Substitutions in a minibinder against a HigB family toxin

The target is a HigB family toxin of a type II toxin-antitoxin system from Pseudomonadota.

Target sequence: MKIISVKVLRDFWAENPDAEQPLKAWVDESIKADWKTPAEIKDQYRSASILKNKRVVFNIKGNDYRLIVAVAYLRGWMFVKFIGTHKEYDVINAETIERK

Starting binder sequence: MTKEEREKALKAAENDIFDYFAKWIDKNGLLTLKKGLALKAKLRDKVISKYGISESDYDEIVDSIVKFILENQ

A model of the two together, with the target as the first chain:
Amino acid sequence: MKIISVKVLRDFWAENPDAEQPLKAWVDESIKADWKTPAEIKDQYRSASILKNKRVVFNIKGNDYRLIVAVAYLRGWMFVKFIGTHKEYDVINAETIERK
Amino acid sequence: MTKEEREKALKAAENDIFDYFAKWIDKNGLLTLKKGLALKAKLRDKVISKYGISESDYDEIVDSIVKFILENQ
């Protein structure tokens, strides 16, 4: 898969150092993957949540962090919509949040 | 060029153009329409020459990529 943008994740782990290795692992796995369906994501990430509008929520470092991406399965592109703590995730709308 | 050769060239060009846009966004932040059009102009001659694609095919690919990024980023 191709990711727009890994910089968002790097900026996040600069402020949250314990997220660095889990997010790097997620990036490495995602770049190598060719997910054609939500089921293929769930096969690799059993705790992932499949949302409307081709969005997926990943758990990063157990329950510490939430990563939301919009997945364009036909093109193999992923757009980072949100990365934050589970507390930050609880106050946003995962289906509609946009990057600023 | 055969239909199959053209389709392969278009797909290869699309991947190179997207990778360029992805690297630019990674360095510079969110894409704007103005920046997308500037990158379209910057890449035109290099991509057309490298892949042997038409100007209209180049325009369709880049316009599709810019639109898709602006709508989804």
């Amino acid at each position: 898969m191709k990711i727009i943008s890994v910089k968002v994740l790097r900026d996040f782990w600069a402020e949250n150092p314990d997220a660095e290795q889990p997010l790097k692992a997620w990036v490495d796995e995602s770049i190598k993957a060719d997910w054609k369906t939500p089921a293929e994501i769930k096969d690799q990430y059993r705790s992932a949540s499949i949302l409307k509008n081709k969005r997926v929520v990943f758990n990063i470092k157990g329950n510490d962090y939430r990563l939301i991406v919009a997945v364009a399965y036909l093109r193999g592109w992923m757009f980072v919509k949100f990365i934050g703590t589970h507390k930050e995730y609880d106050v946003i709308n995962a289906e509609t949040i946009e990057r600023k | 060029m055969t239909k199959e050769e053209r389709e392969k060239a278009l797909k290869a060009a699309e991947n190179d153009i997207f990778d360029y846009f992805a690297k630019w966004i990674d360095k510079n932040g969110l894409l704007t329409l103005k920046k997308g059009l500037a990158l379209k102009a910057k890449l035109r001659d290099k991509v057309i020459s490298k892949y042997g694609i038409s100007e209209s095919d180049y325009d369709e690919i880049v316009d599709s990529i810019v639109k898709f990024i602006l709508e989804n980023q």

Every complex described here is a computed model, and every binding outcome is a prediction rather than a measurement.

Binder D19, in helix 1, forms a salt bridge with target K2. How does D19→S compare with the starting design in predicted affinity?

Result: It matches it closely, and the start remains the running best. Serine hydrogen-bonds to target K2, and binder D26 gains a hydrogen bond to the backbone of target V6. These may offset the lost charge pair.

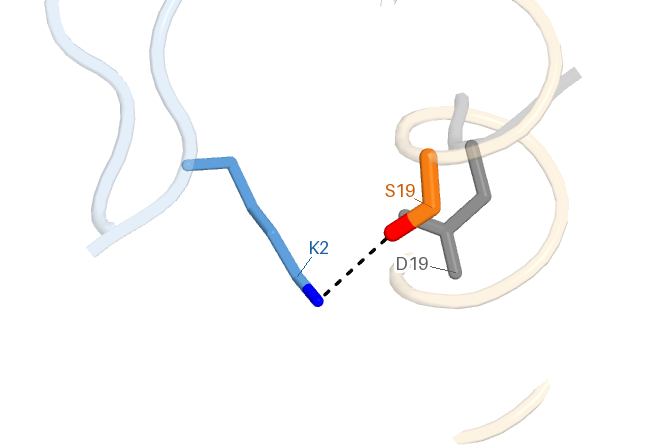
D19→S beside target K2, with the old side chain in gray, the new one in orange and the target in blue. Only one of the repeated predictions is pictured each time, with dashes for its possible hydrogen bonds; the discussion ignores those that don't recur across predictions.

Binder I69, in helix 3, only grazes target F79. Would I69→M be a gain or a loss for predicted binding?

Result: A loss. Methionine rests against target I4 and F79, but binder D26 loses its hydrogen bond to the backbone of target K7. The longer side chain may nudge the binder out of position.

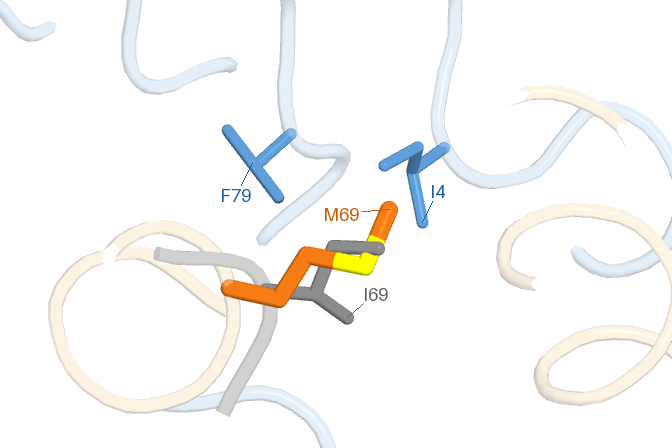
I69→M with target I4 and F79.

Binder I65, in helix 3, lies against target W77. Does the I65→M mutant retain less predicted affinity than the running best?

Result: No, it holds more and becomes the running best. Methionine meets the same tryptophan, so the contacts alone do not explain the gain. A flexible, unbranched chain may fit the ring better.

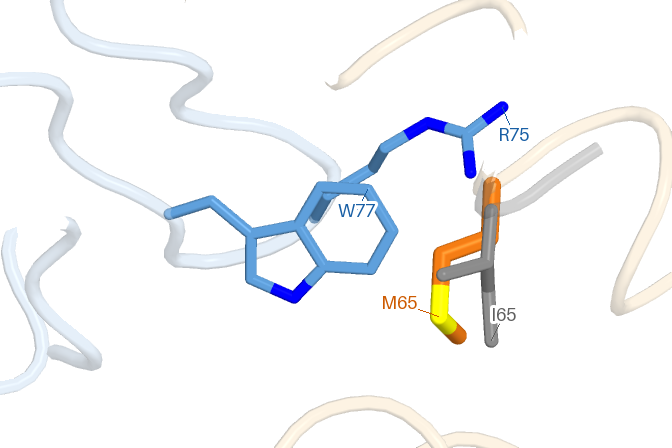
I65→M with target R75 and W77.

Binder D26, in helix 1, hydrogen-bonds to target S5 and the K7 backbone, leans on K7 and pairs with R10. Binder N72, in helix 3, touches target F79 and has a backbone hydrogen bond to K81. Is modelled binding worse or better with D26→E + N72→F?

Result: Worse. Phenylalanine adds contact with target K54, while glutamate still reaches K7 and R10 but loses the hydrogen bonds. Its extra length may misplace the carboxylate, though either substitution could be responsible.

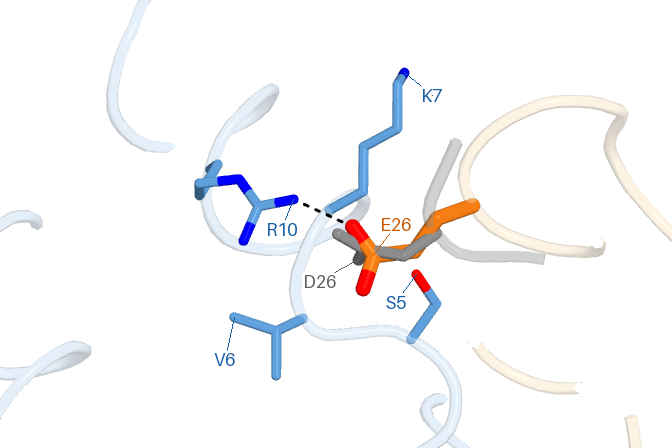
D26→E with target S5, V6, K7 and R10.

Binder N15, in helix 1, touches target K2, and binder L30, in a loop, touches target R99. Binder D26 and N72 have their original contacts, described above. Is N15→W + D26→Y + L30→Y + N72→W a good or a bad idea for binding?

Result: A bad idea; predicted binding drops sharply. Binder W15 stays on target K2, and binder W72 spreads across target K54, A70, V71, A72 and F79. However, binder Y30 hardly reaches target R99, and binder Y26 forfeits the aspartate's hydrogen bonds and salt bridge. Added aromatic surface apparently cannot replace those polar contacts.

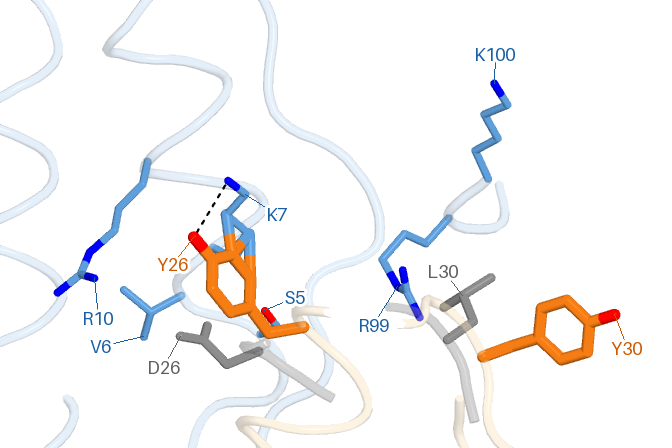
D26→Y + L30→Y with target S5, V6, K7, R10, R99 and K100.

In helix 1, binder E14 touches target W77, and binder F18 sits against target K2, I4 and W77. Binder L30 and M65 meet target R99 and W77, respectively. Is it correct to say that E14→N + F18→W + L30→D + M65→L is predicted to outperform the running best?

Result: No, it underperforms. Binder D30 forms a salt bridge with target R99, and the leucine stays on target W77. But binder N14 has no lasting contact, and binder W18 trades target K2 and I4 for R75. A looser hold by helix 1 may be the cause.

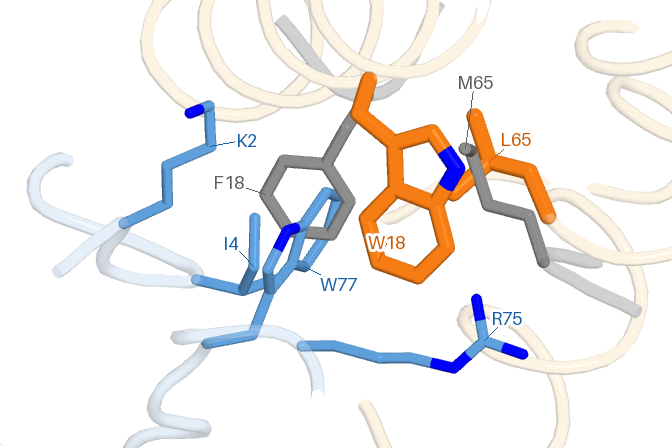
F18→W + M65→L with target K2, I4, R75 and W77.

The binder's last residue, Q73, has a backbone hydrogen bond to target K81. How does Q73→N compare with the running best in computed affinity?

Result: It falls short. Asparagine only brushes target K81 and E98, and the hydrogen bond disappears, which may leave the binder's end less well anchored.

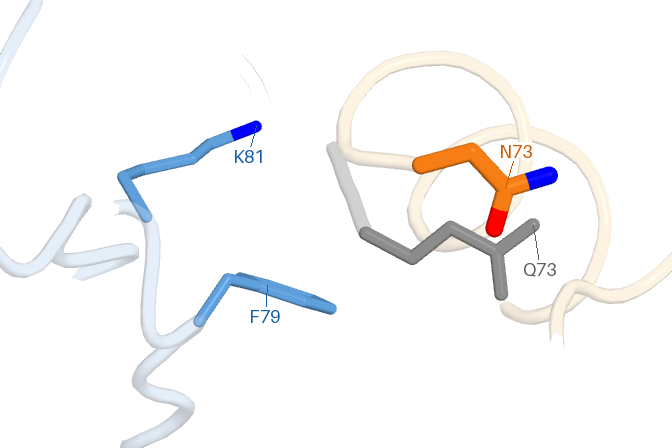
Q73→N with target F79 and K81.

Binder N15 rests on target K2, and binder I69 now lies against target I4 and F79. Would N15→E + I69→V be a gain or a loss for modelled binding?

Result: A gain, and both substitutions are carried forward. The new residues touch those partners only lightly. Elsewhere, binder F18, E60 and S64 gain contacts with target I3, R75 and W77, respectively, while binder D26, F68 and Q73 lose interactions with target R10, R75 and K81. The smaller valine may let the binder settle differently, but its effect is not isolated.

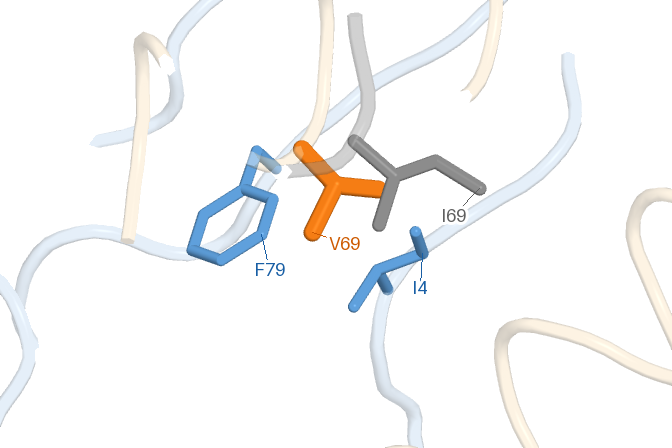
I69→V with target I4 and F79.

Binder F18 nestles among target K2, I3, I4 and W77. Binder S64, in helix 3, hydrogen-bonds to target R75 and touches W77. Does F18→Y + S64→Q retain less predicted affinity than the running best?

Result: Yes, far less. Tyrosine hydrogen-bonds to the backbone of target I3 and glutamine to target R75, but neither contacts W77. The salt bridge from binder E60 to target R75 also goes. Poorer packing around the tryptophan is a plausible cause.

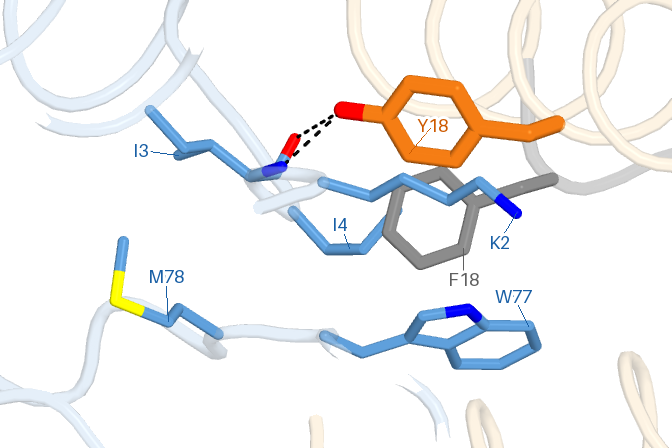
F18→Y with target K2, I3, I4, W77 and M78.

Binder L39 and D45, in helix 2, have no consistent contact with the target. Is predicted binding worse or better with L39→M + D45→E?

Result: Neither; it is about unchanged, and the running best stays. The new residues also remain clear of the target, probably explaining why these conservative changes matter little.

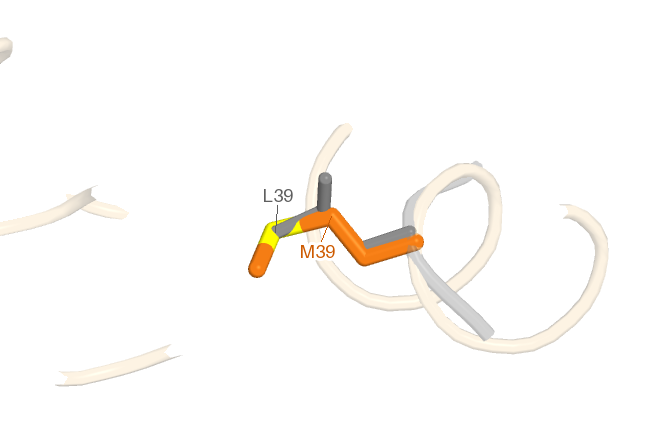
L39→M, with no target residue near enough to be drawn.

Binder L30 makes no lasting contact with the target in the running best. Is L30→K a good or a bad idea for binding?

Result: A bad idea; modelled binding drops. Lysine finds no stable partner either, so the contacts leave this loss unexplained.

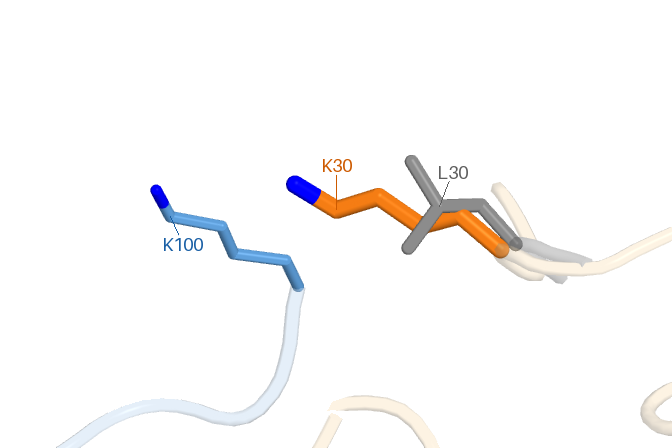
L30→K with target K100.

Binder F68, in helix 3, covers target A72, W77, M78 and F79. Is it correct to say that F68→G outperforms the running best in predicted binding?

Result: No, it underperforms by a wide margin. Glycine scarcely reaches target W77 and F79, and binder E14, F18 and E60 lose contacts too. Removing the ring probably leaves a hydrophobic patch on the target's strands uncovered, and glycine may also destabilize the helix.

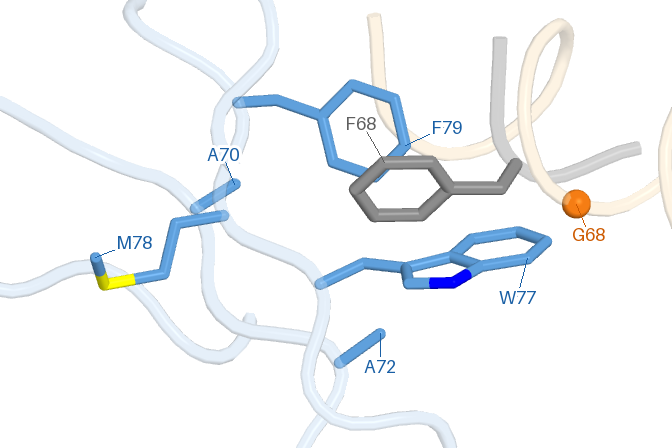
F68→G with target A70, A72, W77, M78 and F79.

Binder E15 grazes target K2, binder L30 lacks a partner, binder S64 meets target R75 and W77, and binder Q73 rests on target F79. How does E15→N + L30→K + S64→D + Q73→N compare with the running best in expected affinity?

Result: It outperforms it and takes its place. Binder D64 forms a salt bridge with target R75 while staying against W77, and the restored N15 settles on target K2. Binder K30 and N73 make only faint contacts. Since L30→K and Q73→N each lost when tried alone, the new charge pair or the restored asparagine seems the likelier source of the gain, though neither is isolated.

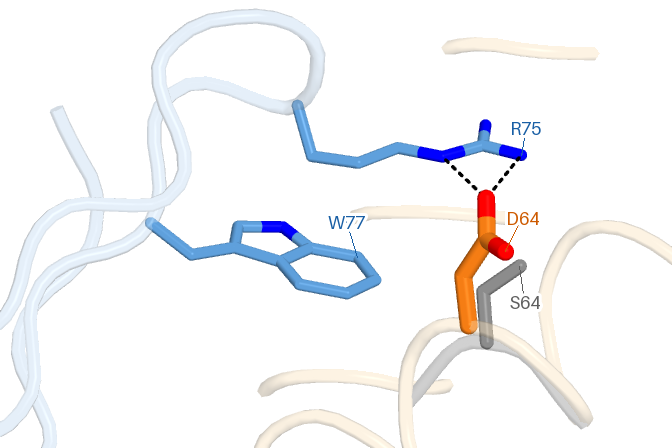
S64→D with target R75 and W77.

Binder D64 pairs with target R75 and touches W77, while binder N72 lies against target F79 and K81. Would D64→W + N72→Y be a gain or a loss for computed binding?

Result: A large loss. Tryptophan contacts target L74, R75 and W77, and tyrosine contacts target K54, A70 and F79. Yet target R75 loses its salt bridges to binder D64 and E60, which may outweigh the wider packing.

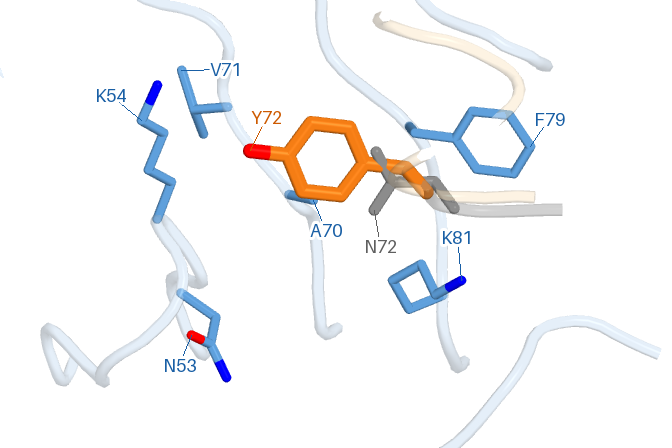
N72→Y with target N53, K54, A70, V71, F79 and K81.

Binder F18 still sits among target K2, I3, I4 and W77. Does F18→M retain less modelled affinity than the running best?

Result: Yes, it retains less. Methionine keeps target K2, I4 and W77 but loses I3. A slender, flexible chain probably fills this site less well than a flat ring.

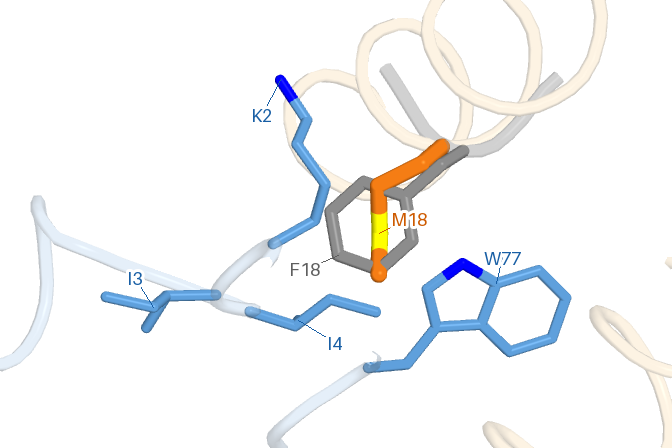
F18→M with target K2, I3, I4 and W77.

With binder F18 in that same site, is predicted binding worse or better after F18→W?

Result: Worse. Tryptophan keeps the same partners, binder K11 gains a hydrogen bond to the backbone of target R75, and binder A22 reaches target I4. The contacts do not account for the loss, though the larger ring may fit awkwardly.

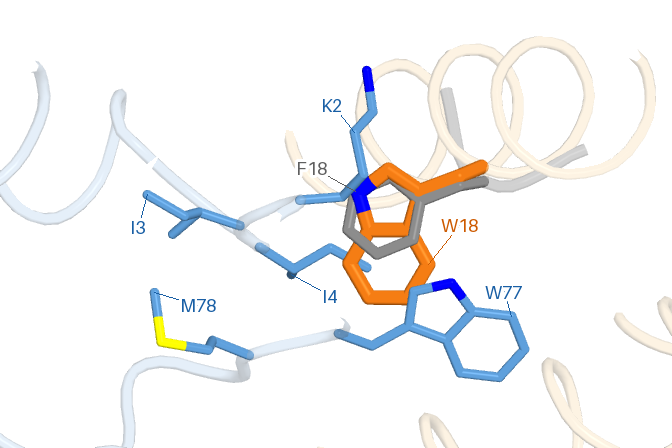
F18→W with target K2, I3, I4, W77 and M78.

The best design overall carries L30→K + S64→D + I65→M + I69→V + Q73→N relative to the start. It is predicted to bind far better, with a confidently modelled interface.

Final binder sequence: MTKEEREKALKAAENDIFDYFAKWIDKNGKLTLKKGLALKAKLRDKVISKYGISESDYDEIVDDMVKFVLENN

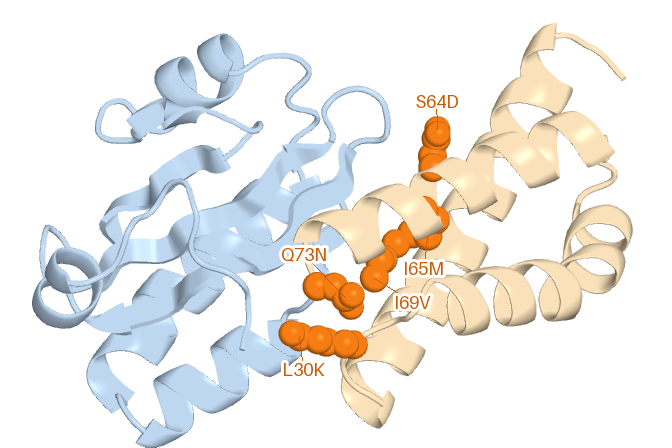
The final complex, with the target in pale blue, the binder in pale orange and side chains that differ from the start as orange spheres.

The predictions favor a binder whose helices 1 and 3 cover the hydrophobic strand surface around target I4, W77 and F79. Binder positions 18 and 68 do best with phenylalanine, and position 65 with methionine. Valine at 69 belongs to the best design, though it is never tested alone.

Around that core, the models favor acidic and small polar side chains. Binder E14, E60 and D64 pair with target R75, and binder N15 and D19 meet target K2, with serine also tolerated at 19. Binder D26 engages target S5 and K7, and binder N72 meets target F79 and K81.

The predictions argue against removing the ring at binder position 68, replacing F18 with methionine or tryptophan, or placing methionine at 69. Mutants with aromatic residues at binder positions 26, 64 or 72, or tyrosine at 18, also fare poorly, although always in combination with other substitutions. Touching more of this target does not by itself improve predicted binding.